Fitting a minibinder to a DUF1285 surface

This site asks a small helical protein to cover a chemically mixed surface. Leucine, methionine and tryptophan side chains lie among histidines, acids and arginines, so burying the hydrophobic groups risks stripping water from their polar neighbours. The target is a DUF1285 domain-containing protein from Myxococcia, and the binder has 63 residues. All structures and outcomes here are predictions from a structural model, plausible but untested by experiment.

Target sequence: MSDEALPFKLSRESRIRVDRDGHIWHEGERVLHPGLARTLARWIDLDDNGRYVMRNALDWCFVTVDHTPLVVRSVRLETDPSMRVEVELSDDSTEALDLSTVQVDPDGVVYAHVRGGKLLARFDRQPSFKFLEHVDTDDRGLMTFVLGTKTVRIAPLERGETLVPPAPPIRPVTGRT

Starting binder: MSEFARRLREALRRIFERLRRFGFTDEVIEQMFRIFLAFPFFRSLAESGEYQRFKEEWREAMR

Each round is compared with the parent sequence, meaning the best design so far, and its swaps are discarded unless the variant ranks better.

Round 1. The swap of F to L at position 39 ranks far worse. In the parent sequence, this loop residue rests against target W43, M54, D59, W60 and C61, whereas the variant has no reliably placed complex. Leucine is still hydrophobic, but it is smaller and lacks a flat face, which suggests that this tryptophan-rich patch needs the size or shape of a ring.

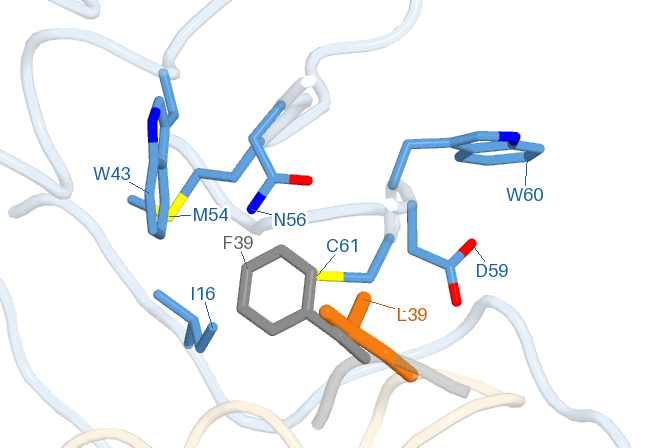
F to L at position 39 beside target W43, M54, D59, W60 and C61, with the old side chain gray, the new one orange and target residues blue. Here and below, any dashes link polar atoms that lie close in one sampled model; the text goes by what most predictions agree on, which may be fewer bonds.

Round 2. Three swaps in helix 3, P to M at position 40, F to I at 41 and E to L at 47, together underperform badly in silico. Binder P40 originally lies against target R12, F41 touches target D59 and hydrogen-bonds to it through the backbone, and E47 has no steady partner. The model cannot dock the variant with confidence. Proline often stabilizes the start of a helix, so its loss may matter, but no swap is isolated.

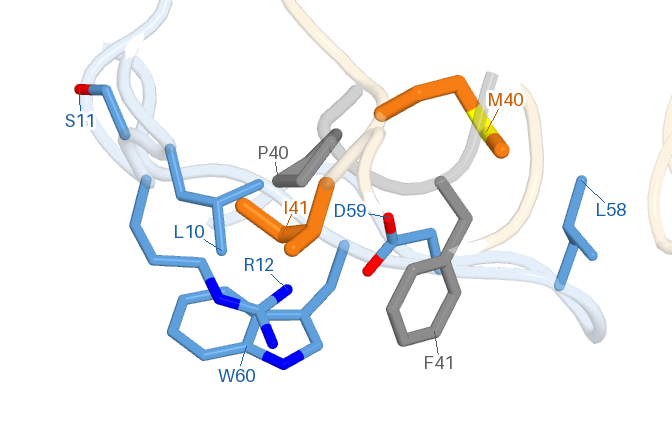
P to M at position 40 and F to I at 41, near target R12, L58 and D59.

Round 3. Changing L to M at position 19, in helix 1, is predicted to improve binding. Both side chains contact target G35 and L36. Elsewhere, binder A11 gains contact with target L58, while hydrogen bonds from binder Q31 to target E29 and from the F42 backbone to target D59 disappear, as does the contact of binder F36 with target L36. Flexible methionine may settle more easily against a glycine, though the contacts alone do not explain the gain. M19 is carried forward.

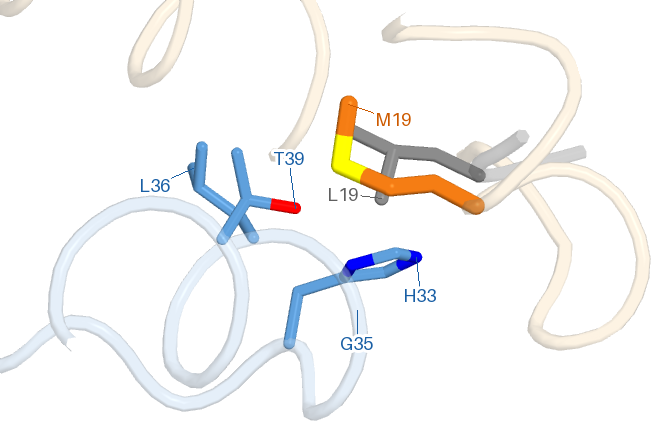
L to M at position 19, with target H33, G35, L36 and T39.

Round 4. With V to H at position 28, in helix 2, the design ranks far worse. Histidine keeps valine's contact with target H33, but the surroundings adjust: binder F22 leaves target G35, Q31 leaves target E29, and M19 reaches target H33. A larger, polar ring may fit poorly here, although these small changes hardly account for so large a drop.

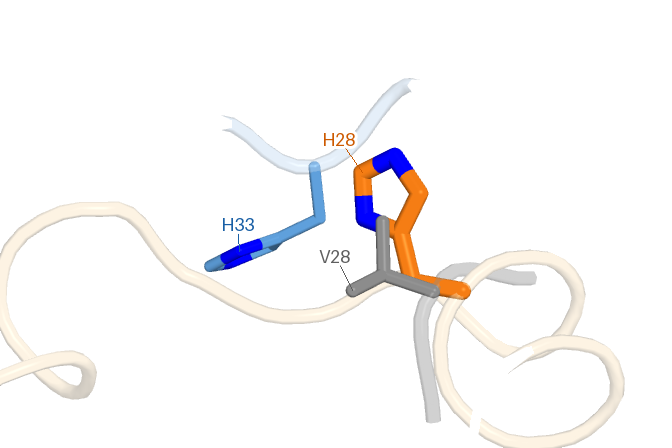
V to H at position 28, next to target H33.

Round 5. Swapping G to N at position 23 leaves the ranking essentially unchanged. This loop residue hydrogen-bonds to target H33 through its backbone, which asparagine can do as well as glycine. Binder R18 adds a backbone hydrogen bond to target R38 without evident benefit, and G23 stays.

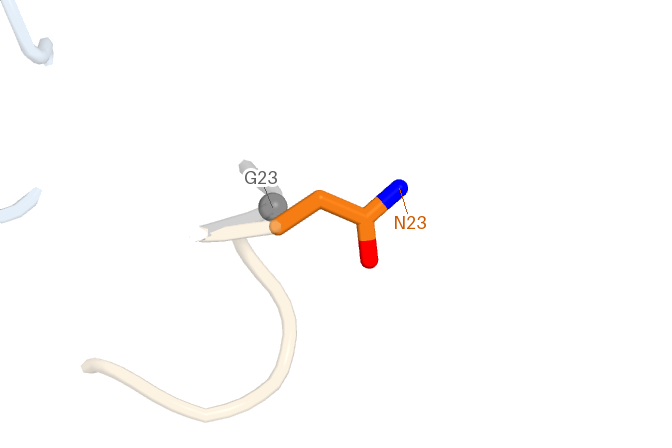
G to N at position 23, with no target residue close enough to be drawn.

Round 6. Combining F to Q at position 22, G to Q at 23 and I to S at 35 is predicted to impair binding severely. At the end of helix 1, F22 covers target H33, P34, G35 and R38; Q22 keeps contact with H33 and hydrogen-bonds to it and to the G35 backbone. Q23 loses the backbone bond to target H33. In helix 2, S35 only grazes the target where isoleucine sits against H26 and L40. The new hydrogen bonds apparently fail to repay these combined losses.

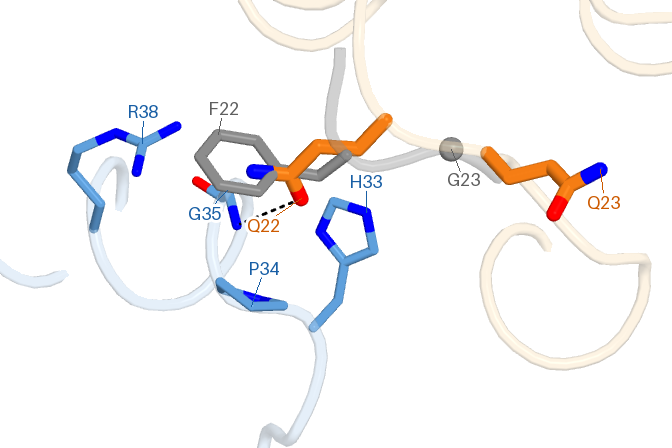
F to Q at position 22 and G to Q at 23, with target H33, P34, G35 and R38.

Round 7. A variant with R to K at position 21, P to V at 40 and F to V at 41 ranks far below the parent sequence. Its placement on the target is uncertain. Lysine preserves the positive charge that R21 holds near target R38, while the valines replace the residues facing target R12 and D59. Valine is a poor helix former, which could unsettle the start of helix 3.

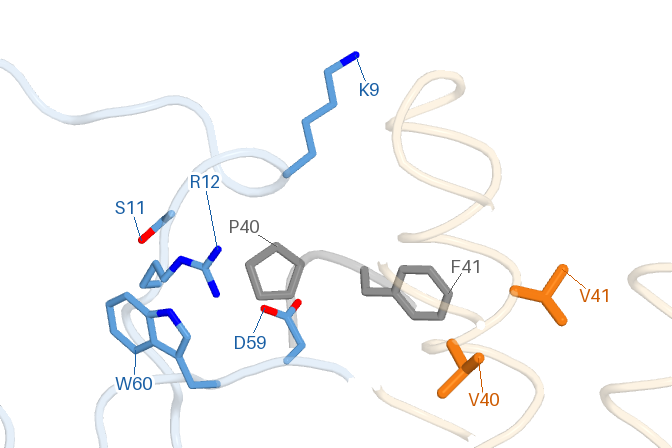
P to V at position 40 and F to V at 41, overlaid on the parent's pose near target R12 and D59.

Round 8. On its own, Q to L at position 31 underperforms in silico. This helix 2 glutamine lies along target E29 and V31 and hydrogen-bonds to the backbone of target R30. Leucine cannot make that bond and contacts target L36 instead, while binder R18 comes near the like charge of target R42. Losing the well-placed amide probably costs more than the hydrophobic contact returns.

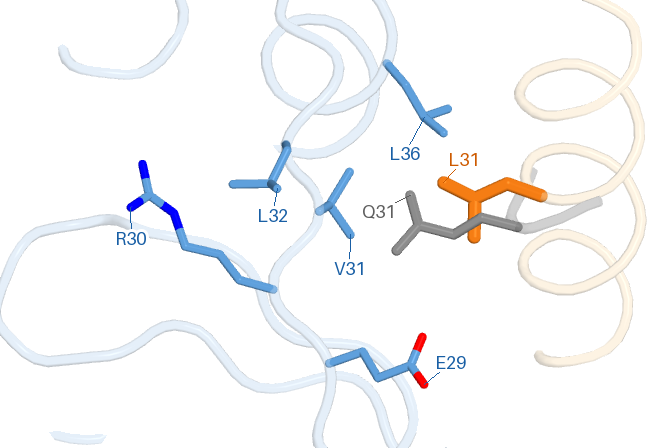
Q to L at position 31, among target E29, R30, V31 and L36.

Round 9. Together, L to M at position 12, R to I at 21 and R to L at 43 rank far worse. No dependable binding arrangement emerges. In the parent sequence, L12 only brushes target L58, but R43 in helix 3 lies along target F8 and K9 and hydrogen-bonds to the backbone of target F8 and S11. Leucine offers no such donors, a plausible but unisolated cause. Removing the positive charge near target R38 does not rescue the set.

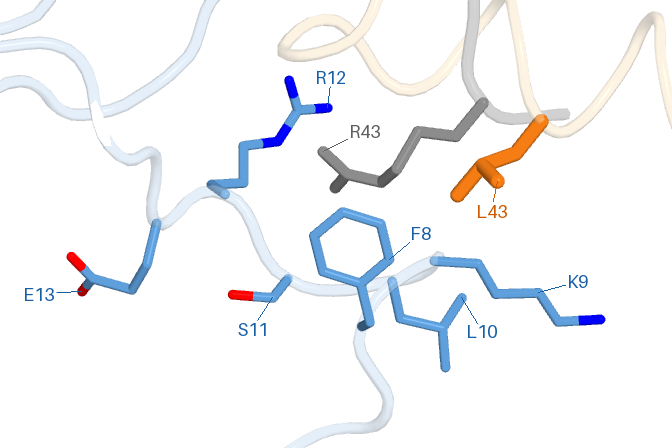
R to L at position 43, overlaid on the parent's pose beside target F8, K9 and S11.

Round 10. The swaps I to L at position 15, Q to L at 31 and I to V at 35 are predicted to impair binding greatly. Binder residue 15, in helix 1, moves from target W43 to T39, and L31 again trades the backbone hydrogen bond for target L36. V35 retains target H26 and L40 and adds L36. The drop exceeds that for L31 alone, so one or both isoleucine swaps likely add to the cost.

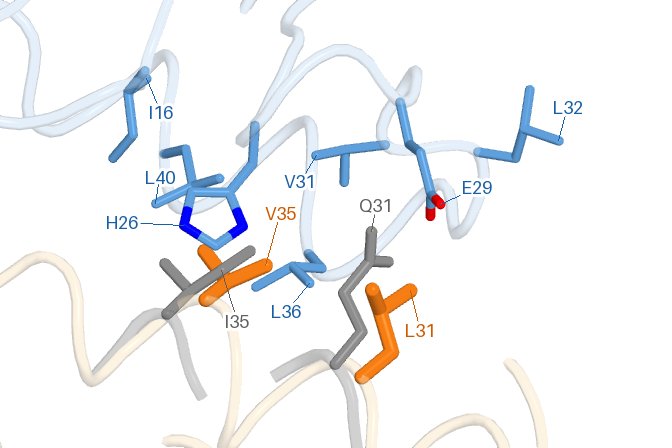
I to V at position 35 and Q to L at 31, with target H26, E29, V31, L36 and L40.

Round 11. Q to E at position 31, R to L at 34 and R to K at 43 jointly underperform by a wide margin in silico. The model finds no convincing pose. E31 would put an acid beside target E29 just as L34 removes the salt bridge from helix 2 to that residue. K43 keeps its charge but lacks arginine's broad hydrogen-bonding group. Any of these could contribute.

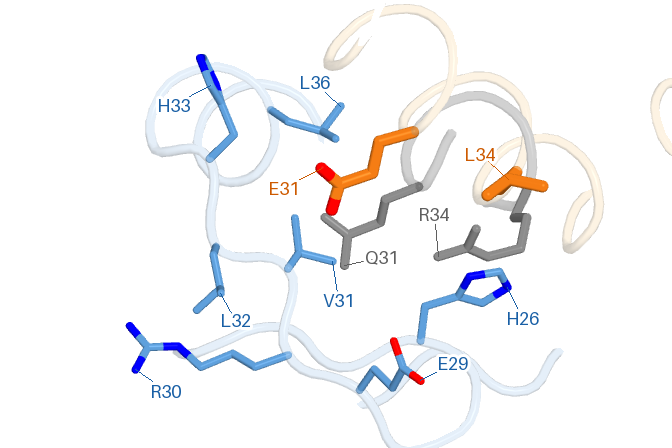
Q to E at position 31 and R to L at 34, around target H26, E29, R30 and V31.

Round 12. The set F to Y at position 22, Q to E at 31 and F to D at 41 ranks far worse. Again the binder cannot be placed reliably. Tyrosine adds a hydroxyl to the ring covering target H33 through R38, while the new acids replace residues touching target E29 and D59. Charge repulsion is a reasonable suspect.

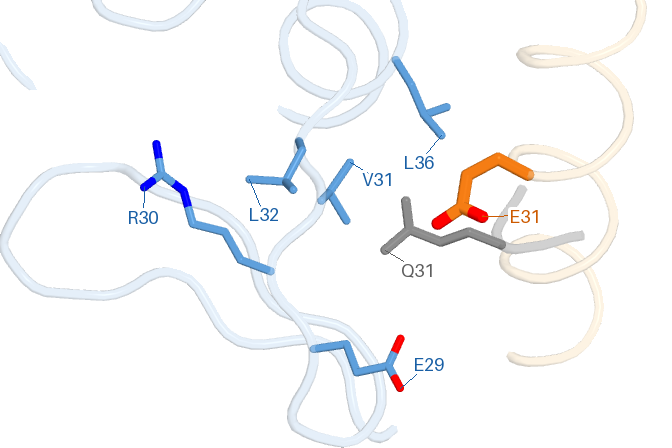
Q to E at position 31, near target E29, R30 and V31.

Round 13. Introducing A to Q at position 11, P to D at 40 and F to S at 41 is predicted to weaken binding sharply. The complex is left unresolved. All three make a nonpolar contact residue polar, opposite target L58, R12 and D59 respectively. Aspartate could in principle pair with target R12, but that opportunity does not save the combination.

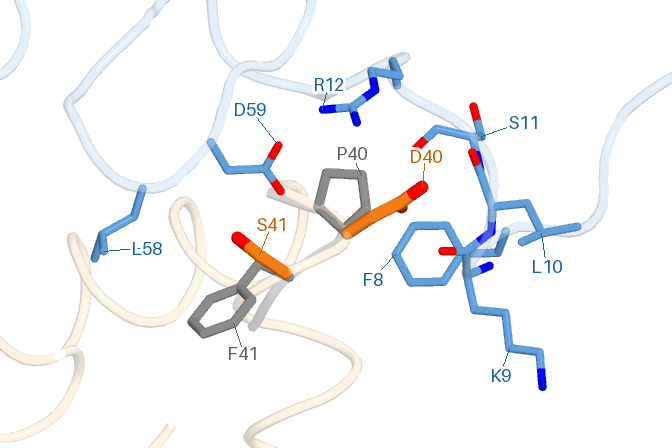
P to D at position 40 and F to S at 41, overlaid on the parent's pose near target R12, L58 and D59.

Round 14. Shortening Q to N at position 31 ranks far worse. Like leucine, asparagine contacts target L36 in place of E29, V31 and the R30 backbone. Hydrogen bonds also vanish between binder G23 and target H33 and between binder R43 and target F8. Since the amide is retained, glutamine's reach or its stronger helix preference seems to matter too.

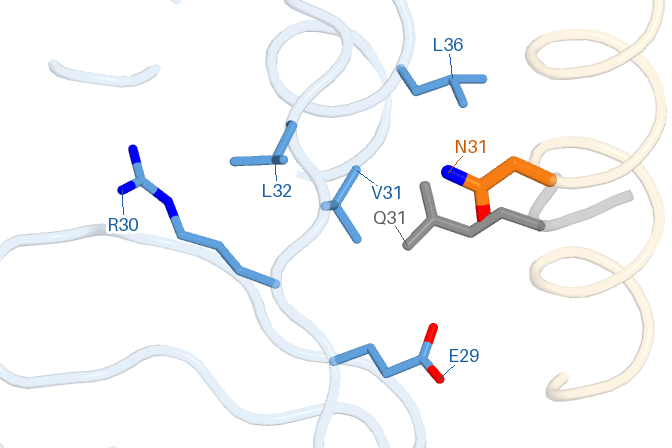
Q to N at position 31, with target E29, R30, V31 and L36.

Round 15. F to Y at position 22, R to D at 34 and F to I at 42 together outperform the parent sequence in silico. The pose shifts, and all three positions loosen their contacts. Y22 merely grazes target R38, D34 gives up the salt bridge to target E29 and skims H26, and I42 in helix 3 scarcely meets target L58 and D59, where phenylalanine rested on L58. Binder L12 and I15 now settle on target L58, and F24 on target G35, while I15 leaves target W43 and M19 leaves target G35 and L36. The gain may come from this reseating, and no single swap can be credited. All three are carried forward.

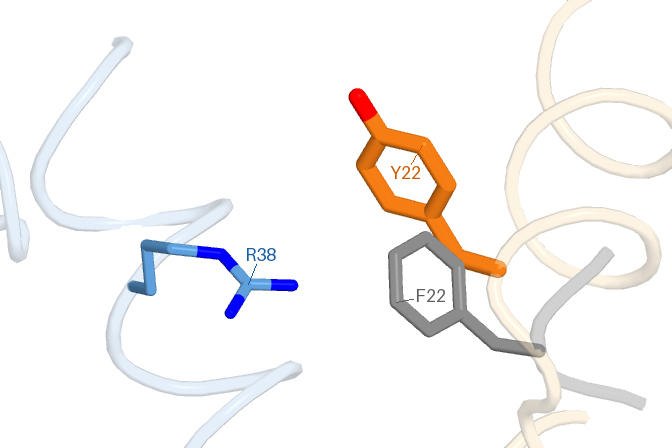
F to Y at position 22 near target R38, with the old binder overlaid on the new pose.

Round 16. The design with F to V at position 16 ranks worse. Neither side chain makes steady contact with the target, so the interface offers no explanation. The larger ring may help hold helix 1 against the rest of the binder.

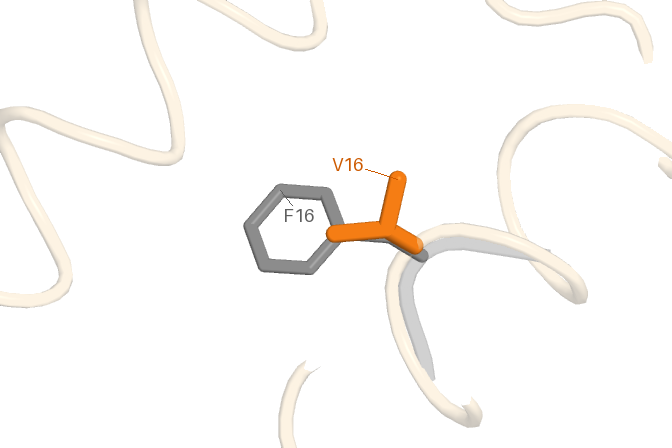
F to V at position 16, with no target residue near enough to be drawn.

Round 17. A to S at position 38, in helix 2, is predicted to leave binding about the same. Serine keeps alanine's contact with target I16 and adds a hydrogen bond to target H26. That bond may only repay the cost of shedding water, and A38 stays.

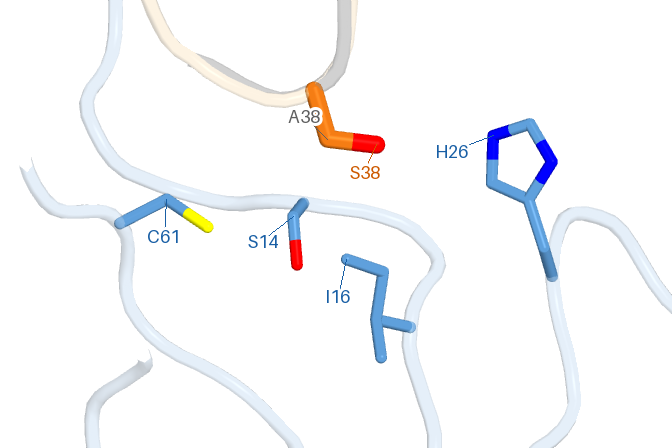
A to S at position 38, with target S14, I16, H26 and C61.

The best design overall comes from round 15 and carries M19, Y22, D34 and I42. It ranks far better than the start, and its interface is predicted with confidence.

Final binder: MSEFARRLREALRRIFERMRRYGFTDEVIEQMFDIFLAFPFIRSLAESGEYQRFKEEWREAMR

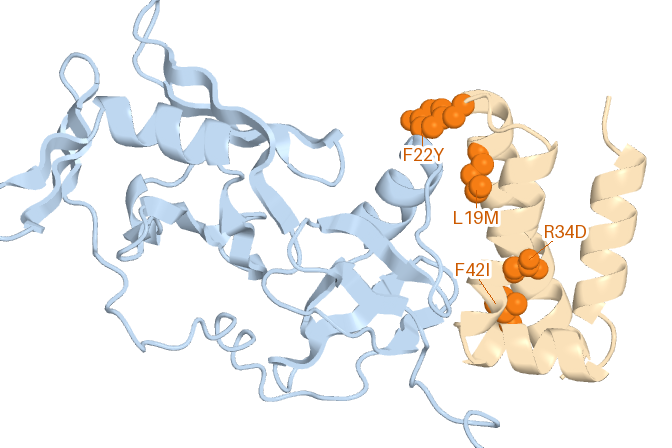
The whole final complex, with the target pale blue, the binder pale orange and side chains that differ from the start as orange spheres.

The predictions favor a largely hydrophobic binder face built around an aromatic F39, set against target W43, M54, W60 and C61. Binder L8, A11, L12, I15 and F36 gather around target L58, while F24, V28, M32 and I35 cover target H33, L36, W43, H26 and L40. Position 38 accepts a small side chain, either alanine or serine. At position 31, glutamine is preferred to leucine or asparagine, although the reason is unsettled, since it too contacts target L36 in the final pose.

In helix 3, the predictions favor keeping P40 and F41 against target R12 and D59, and R43 for its hydrogen bond to the target S11 backbone, though these were changed only in groups. They argue against shrinking F39 or F16, against histidine at 28 and, more tentatively, against acids at 31 and 41. An added hydrogen bond does not guarantee a better rank, and the salt bridge to target E29 is dispensable in the final pose, so close nonpolar fit appears to be the first priority.